Designing a nanobody against a putative acetyltransferase

The target, a putative acetyltransferase or one domain of it: MEVIHDKVNNRFVINIDGLDSFVEYSLNEKEMNLYHTYTPPQLRGKGLAEKVVLSAIEYAKENSLKVIPSCSYVAVFMQRHPEYSELLK

The starting nanobody, numbered sequentially along its chain: EVQLVESGGGLVQAGGFLRLSCELRGSVSSTDGYAWFRQAPGKEREFVAGMSDKTYYKEFVKGRFTISRDNAKSTVYLQMSSLKPEDTAIYFCARWALELIGGSIRLFRYWGRGTQVTVSS

Backbone model:
């Protein structure tokens, strides 16, 4: 399932049957603050949160942005993935 | 509060080897992540190697450096071999840990003071 970068609402999102799984961000200069992650209960267990967060992290890497893991899901993700640790600010 | 104390730096000839140590003082979790970073004069601090469930290395050190952990000694190591003058830098140990603060899980990253590595030609 494809992740869409919704630049109007500052989020990375997957839509399935009208339901959105997403991570929201704010940008401040060269910092991407990933502050809210949501997956509807109906869509849980499909790895969607991981997909949207990974897409956001890869975008930050490609655009030389530092990542602030302000929500619990992203904090756990970053702790498990030392390959992205240099993106932490 | 956890403290990170690096040691093992020094002056070494090109082609030589060193083992850096990072002693973890305080309460640590087996699930914590660790990394080594380095900073050469006039340059930004850069990632060298990291570990959590898996190990990761920057390409410029692959095959020459090894990160490891000894849980019994609460110590993280960076074994460095085939050292080059461009490896000269202050090497920093980093630990990142998940902590529950006000009902939210937060990621905290702790730095050591650094240890100087100088590789002469």
């Amino acid at each position: 399932m494809e992740v869409i970068h919704d630049k109007v609402n500052n989020r990375f999102v997957i839509n399935i049957d009208g339901l959105d799984s997403f991570v929201e961000y704010s940008l401040n200069e060269k910092e991407m603050n990933l502050y809210h992650t949501y997956t509807p209960p109906q869509l849980r267990g499909k790895g969607l949160a991981e997909k949207v967060v990974l897409s956001a992290i890869e975008y930050a890497k490609e655009n030389s942005l530092k990542v602030i893991p302000s929500c619990s899901y992203v904090a756990v993700f970053m702790q498990r993935h030392p390959e992205y640790s240099e993106l932490l600010k | 509060e956890v403290q990170l104390v690096e040691s093992g730096g020094g002056l070494v000839q090109a082609g030589g080897f060193l083992r850096l140590s990072c002693e973890l003082r305080g309460s640590v979790s087996s699930t914590d992540g660790y990394a080594w970073f380095r900073q050469a004069p006039g340059k930004e601090r850069e990632f060298v190697a990291g570990m959590s469930d898996k190990t990761y290395y920057k390409e410029f050190v692959k095959g020459r450096f090894t990160i490891s952990r000894d849980n019994a000694k609460s110590t993280v190591y960076l074994q460095m071999s085939s050292l080059k003058p461009e490896d000269t830098a202050i090497y920093f140990c980093a630990r990142w840990a998940l902590e529950l603060i006000g009902g939210s899980i937060r990621l905290f990253r702790y730095w050591g003071r650094g240890t100087q590595v100088t590789v002469s030609s």

All structures and outcomes here are computed predictions, and none has been measured.

Does mutating the binder's glycine 33 to alanine and aspartate 53 to threonine hurt binding? No, it is predicted to help. In CDR1, Ala33's methyl group rests against target Gln79, which glycine only grazed. That may outweigh losing the salt bridge from CDR2's Asp53 to target Arg80, along with binder Arg109's hydrogen bonds. This design becomes the parent, the base for further mutations.

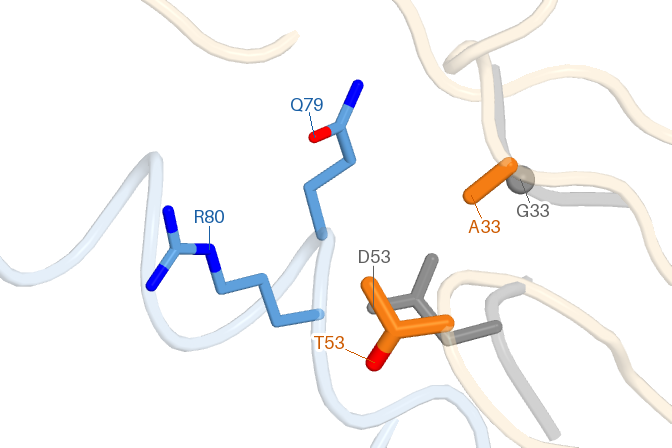
Glycine 33 to alanine and aspartate 53 to threonine near Gln79 and Arg80, with old side chains gray, new ones orange and target residues blue. Throughout, dashed lines are the polar contacts of just the one model drawn; the text follows the consensus of the predictions, so the two can differ.

Which way does binding move with arginine 106 to tyrosine and leucine 107 to methionine, both in CDR3? Sharply downward in the prediction, with no reliable binding pose. The parent's Arg106 only brushes the target, but Leu107 nestles among target Pro69, Ala75, Gln79 and Leu88. Flexible methionine may fill that largely hydrophobic patch less well.

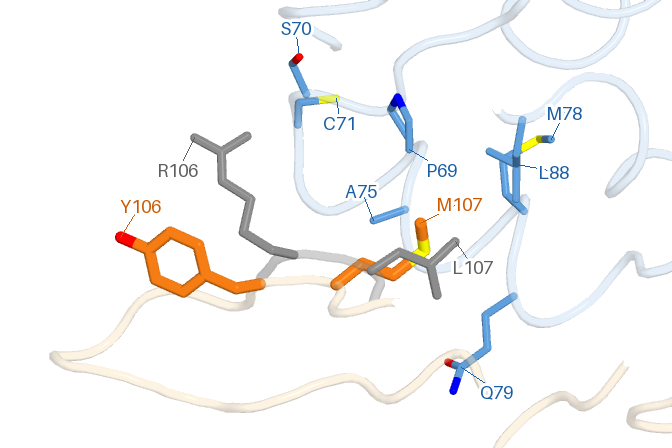
Leucine 107 to methionine and arginine 106 to tyrosine near target Pro69, Ala75, Gln79 and Leu88.

Do alanine 97 to valine, leucine 98 to methionine and serine 104 to aspartate favor binding or disfavor it? The model strongly disfavors them and cannot place the binder with confidence. Of these CDR3 residues, only Leu98 makes substantial contact in the parent, covering Ala75, Val76 and Gln79 on a target helix, so its loss is the likeliest cause.

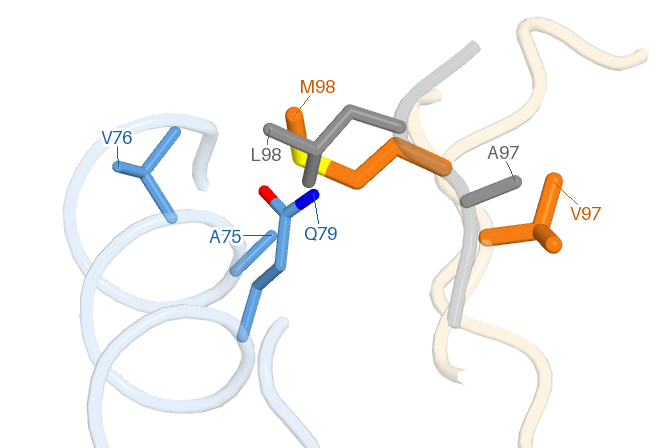
Leucine 98 to methionine and alanine 97 to valine beside target Ala75, Val76 and Gln79.

If threonine 31 became isoleucine, and isoleucine 105 and leucine 107 both became methionine, would the complex be more or less stable? Much less stable, by prediction, with no dependable pose. The parent's Thr31 skims target Gln79, while Ile105 lies against target Ser72 and hydrogen bonds to it through the backbone. Methionine at 107 now features in both this setback and an earlier one, which casts suspicion on it.

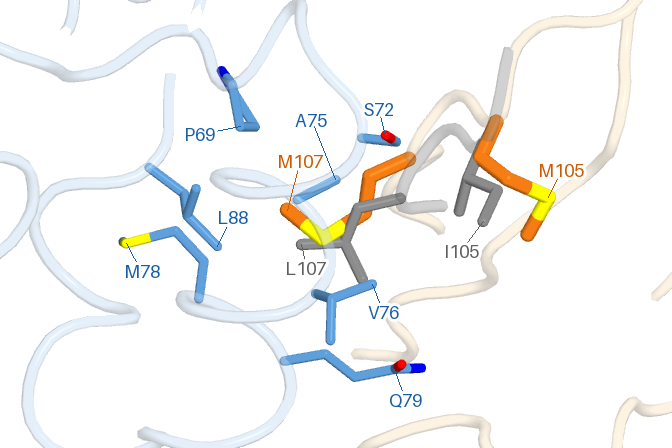
Leucine 107 and isoleucine 105 to methionine near target Pro69, Ser72, Ala75 and Leu88.

True or false: lysine 54 to glutamate, leucine 98 to serine and leucine 107 to glutamine change binding very little. False; predicted binding deteriorates badly, and the pose is uncertain. CDR2's Lys54 has no lasting contact to lose. Making both leucines polar, however, probably strips away the hydrophobic cover around target Ala75.

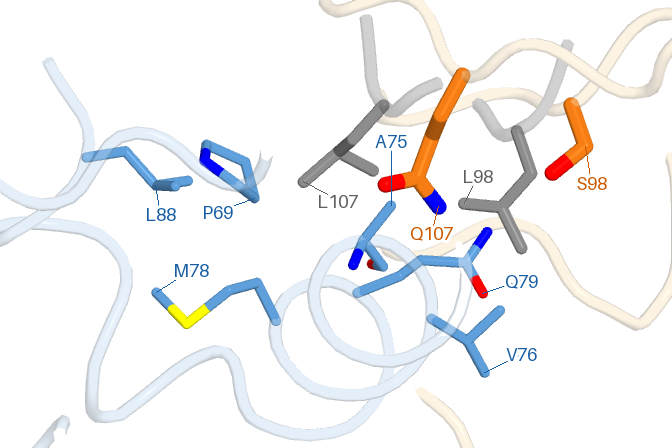
Leucine 107 to glutamine and leucine 98 to serine, overlaid on the parent's pose near target Ala75, Val76 and Leu88.

Do lysine 58 to arginine, leucine 98 to tyrosine and isoleucine 105 to threonine hurt binding? Yes, predicted binding suffers greatly, and no convincing pose emerges. Arginine could in principle keep the salt bridge from CDR2's Lys58 to target Glu86, and threonine the backbone bond to target Ser72. Tyrosine's ring may be too large for Leu98's place on the helix.

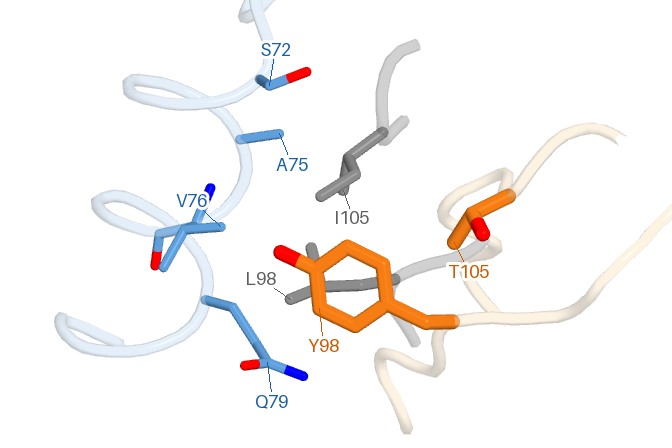
Leucine 98 to tyrosine and isoleucine 105 to threonine, overlaid on the parent's pose beside target Ser72, Ala75, Val76 and Gln79.

Where does binding go with serine 52 to tryptophan, leucine 98 to isoleucine and arginine 106 to glutamate? Far downward, the model says, without a trustworthy pose. CDR2's small Ser52 hydrogen bonds to the backbone of target Arg80, where tryptophan could crowd the interface. Isoleucine reshapes position 98 and glutamate reverses the charge at 106, so the blame cannot be assigned.

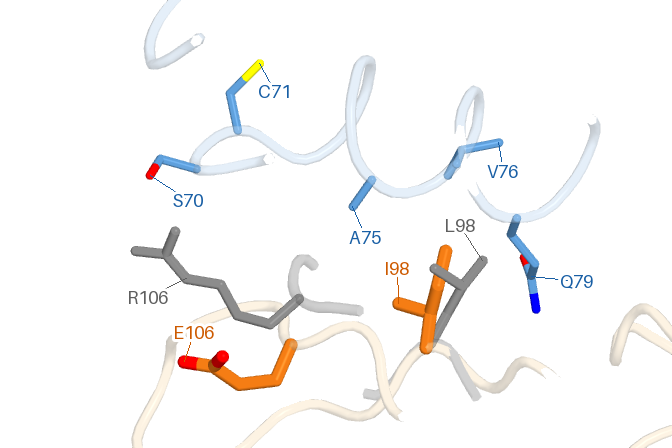
Leucine 98 to isoleucine and arginine 106 to glutamate near target Ser70, Ala75, Val76 and Gln79.

Is binding favored by tryptophan 96 to aspartate, isoleucine 105 to leucine and arginine 109 to tyrosine? It is heavily disfavored in the prediction, leaving the pose unresolved. The parent's Arg109 makes only glancing contact, but Trp96 in CDR3 leans on target Ser85 and Leu88. A short, charged aspartate is probably a poor substitute for that broad ring.

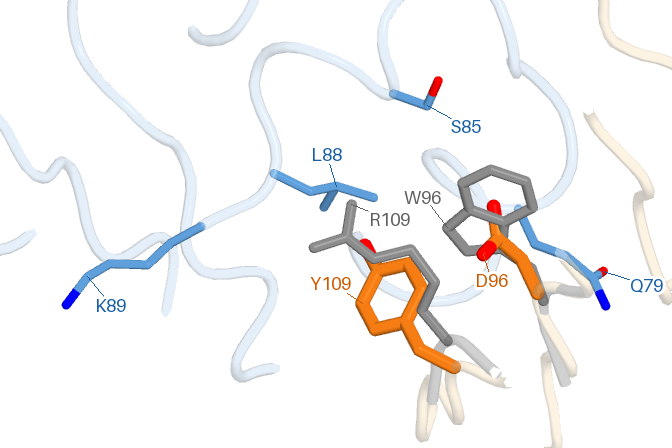
Tryptophan 96 to aspartate and arginine 109 to tyrosine, overlaid on the parent's pose near target Gln79, Ser85, Leu88 and Lys89.

Would glycine 50 to methionine and leucine 98 to tyrosine make the complex more or less stable? Far less stable, as modelled, with no credible pose. CDR2's Gly50 sits just within reach of target Pro82 and may have no room for a side chain. Tyrosine again puts extra bulk where Leu98 met the helix.

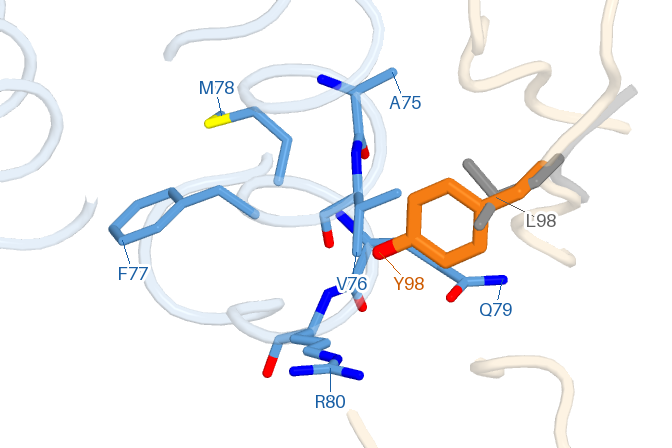
Leucine 98 to tyrosine, overlaid on the parent's pose along target Ala75 to Arg80.

True or false: serine 52 to valine and leucine 98 to phenylalanine leave binding much as it is. False; computed binding falls steeply, and the binder finds no assured position. Valine lacks a hydroxyl to offer target Arg80's backbone, and phenylalanine sets a rigid ring against target Ala75 and Val76. Every replacement of Leu98 so far has fared badly, though always alongside other mutations.

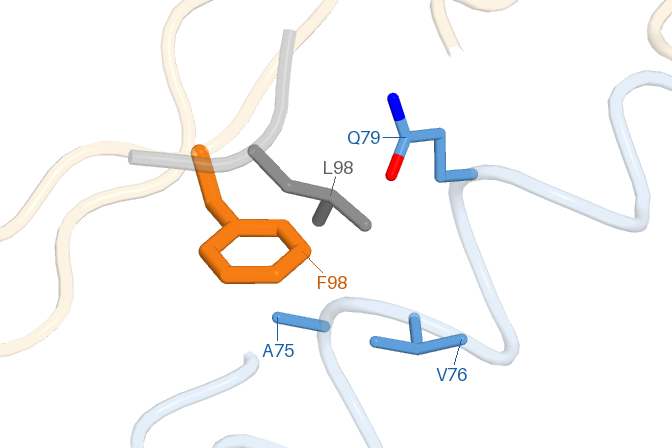
Leucine 98 to phenylalanine beside target Ala75, Val76 and Gln79.

Do tyrosine 56 to lysine, tryptophan 96 to tyrosine and isoleucine 105 to lysine hurt binding? No, they are predicted to help greatly. Tyr96 keeps the backbone bond to target Gln79, trades contact with target Leu88 for Pro82, and adds a hydrogen bond to target Ser85. Binder Arg109 regains its hold on Ser85 and Leu88. Lys56 in CDR2 and Lys105 preserve the contacts with target Glu83 and Ser72, respectively. The smaller ring at 96 may explain the gain, and all three mutations enter the new parent.

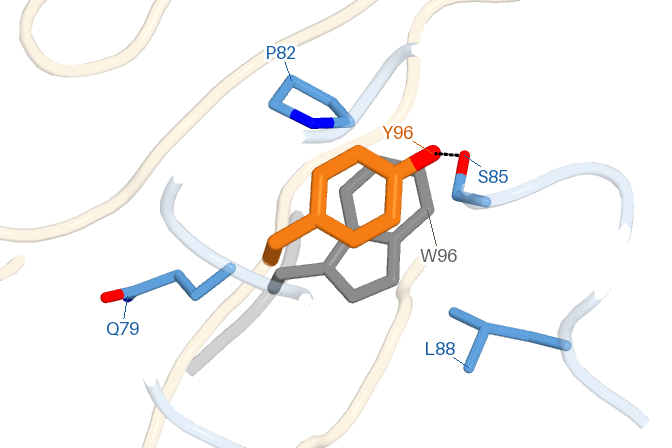
Tryptophan 96 to tyrosine among target Gln79, Pro82, Ser85 and Leu88.

In which direction does binding move with aspartate 32 to leucine, alanine 33 to asparagine and tyrosine 96 to leucine? Steeply downward, according to the model. Asn33 adds hydrogen bonds to target Gln79, but binder Thr31 loses its own, and Leu32 gives up a faint contact there. Leu96 still meets target Pro82 and Ser85, without tyrosine's hydrogen bond to the latter. A disturbed CDR1 is one possible explanation.

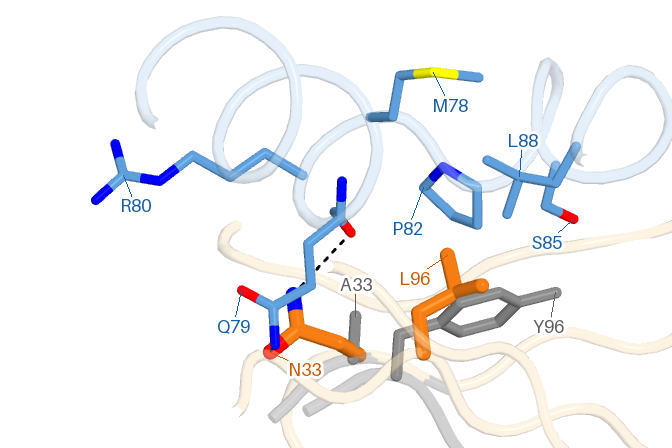
Tyrosine 96 to leucine and alanine 33 to asparagine near target Gln79, Pro82 and Ser85.

Do alanine 33 to serine, tyrosine 96 to lysine and lysine 105 to leucine favor binding or disfavor it? They strongly disfavor predicted binding. Ser33 hardly reaches target Gln79. Lys96 hydrogen bonds to target Ser85 and the backbone of Met78, but loses the bond to Gln79 and the packing against Pro82 and Ser85. Leu105 keeps the parent's contacts, so the trouble probably lies in exchanging close packing for polar groups at 33 and 96.

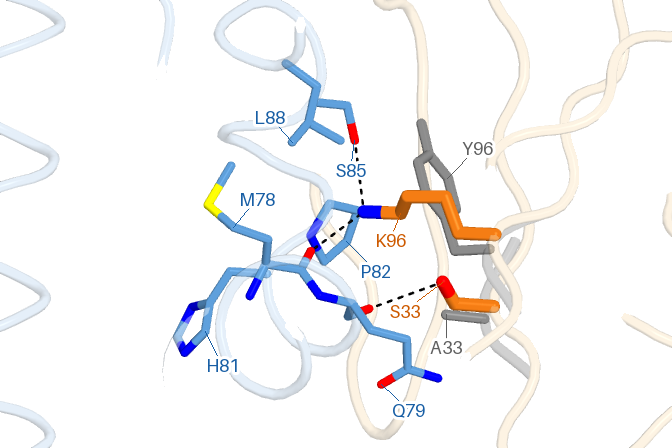
Tyrosine 96 to lysine and alanine 33 to serine near target Met78, Gln79, Pro82 and Ser85.

With threonine 53 to glutamate, lysine 56 to tyrosine and tyrosine 96 to leucine, would the complex be more or less stable? More stable, the model predicts, and this design becomes the parent. The restored Tyr56 covers target Pro82 as well as Glu83, while Glu53 finds no steady partner. Leu96 retains the packing and backbone bond of Tyr96, so the hydrogen bond to target Ser85 seems dispensable. That also points to CDR1 as the problem in the earlier Leu96 design.

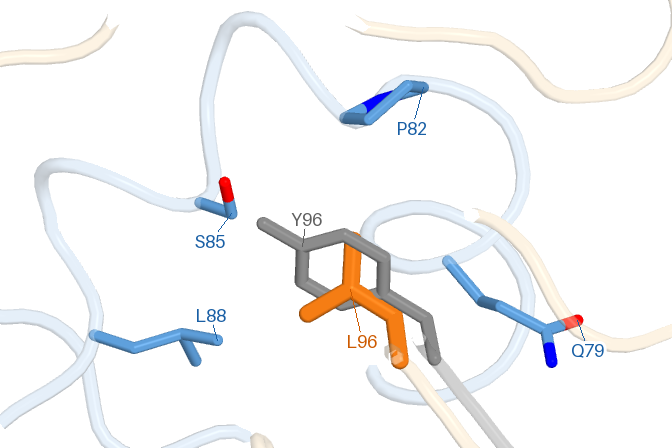
Tyrosine 96 to leucine among target Gln79, Pro82, Ser85 and Leu88.

True or false: lysine 105 to leucine and phenylalanine 108 to lysine change binding very little. True, as far as the prediction goes, and the parent stays. Leu105 meets target Ser72 just as lysine did, plausibly because the hydrogen bond comes from the binder's backbone. Neither residue at 108 holds a contact with the target.

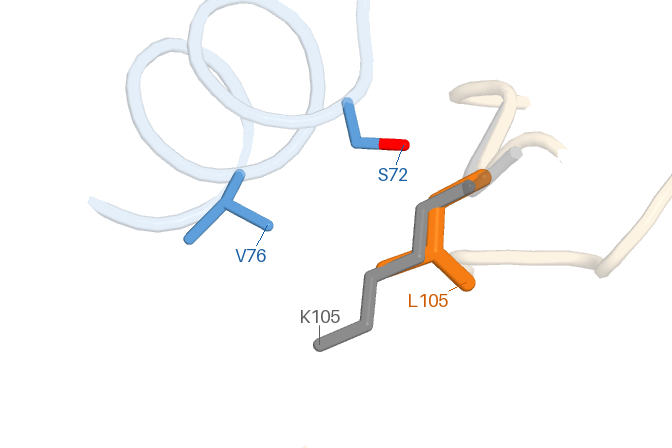
Lysine 105 to leucine beside target Ser72 and Val76.

Do tyrosine 56 to asparagine, leucine 96 to phenylalanine and alanine 97 to valine hurt binding? Yes, predicted binding weakens. Asn56 keeps target Glu83 and Phe96 picks up target Leu88, but both lose Pro82, while Val97 grazes Gln79 as alanine did. Uncovering the proline's nonpolar ring is a plausible cause.

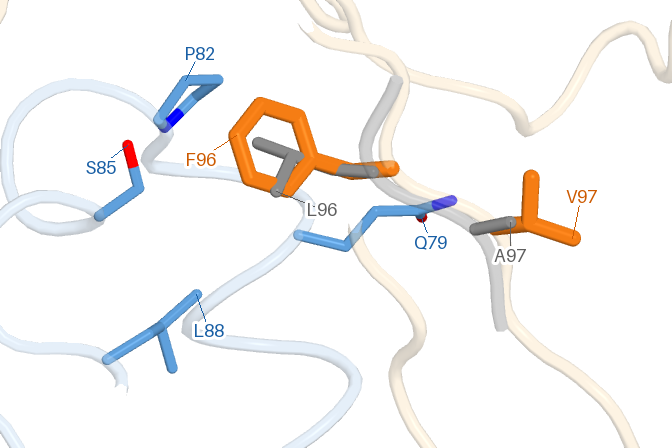
Leucine 96 to phenylalanine and alanine 97 to valine near target Gln79, Pro82, Ser85 and Leu88.

The best design overall carries Ala33, Glu53, Leu96 and Lys105, with Tyr56 back as it began. It has a confidently modelled interface and is predicted to bind far better than the starting nanobody.

Its sequence: EVQLVESGGGLVQAGGFLRLSCELRGSVSSTDAYAWFRQAPGKEREFVAGMSEKTYYKEFVKGRFTISRDNAKSTVYLQMSSLKPEDTAIYFCARLALELIGGSKRLFRYWGRGTQVTVSS

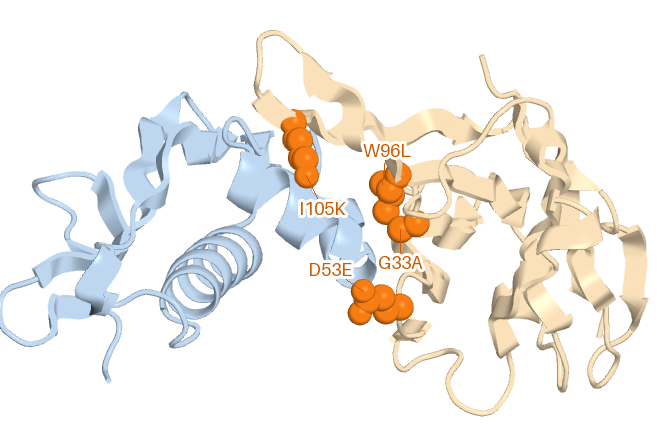
The final complex, with the target pale blue, the binder pale orange and side chains that differ from the start as orange spheres.

The predictions favor a binder that covers the target's helical face with compact nonpolar side chains. Leu98 sits on target Ala75 and Val76, and Leu107 on Ala75, Met78 and Leu88. Both also touch target Gln79, which is further held by binder Ala33 and the backbones of residues 31 and 96. Target Pro82 appears to want cover from leucine or tyrosine at 96 and from Tyr56.

Around this core, the favored design uses small Ser52 to bond to target Arg80's backbone, positive Lys58 and framework Phe37 and Phe47 to meet Glu86, and Arg109 to bond to the backbone of Ser85, Leu88 and Lys89. Positions 53, 105 and 108 look more forgiving. Since the mutations came in groups, the warnings are inferences: avoid replacing either leucine at 98 or 107, putting a charge at 96, enlarging 50 or 52, or trading Ala33's packing for a polar group.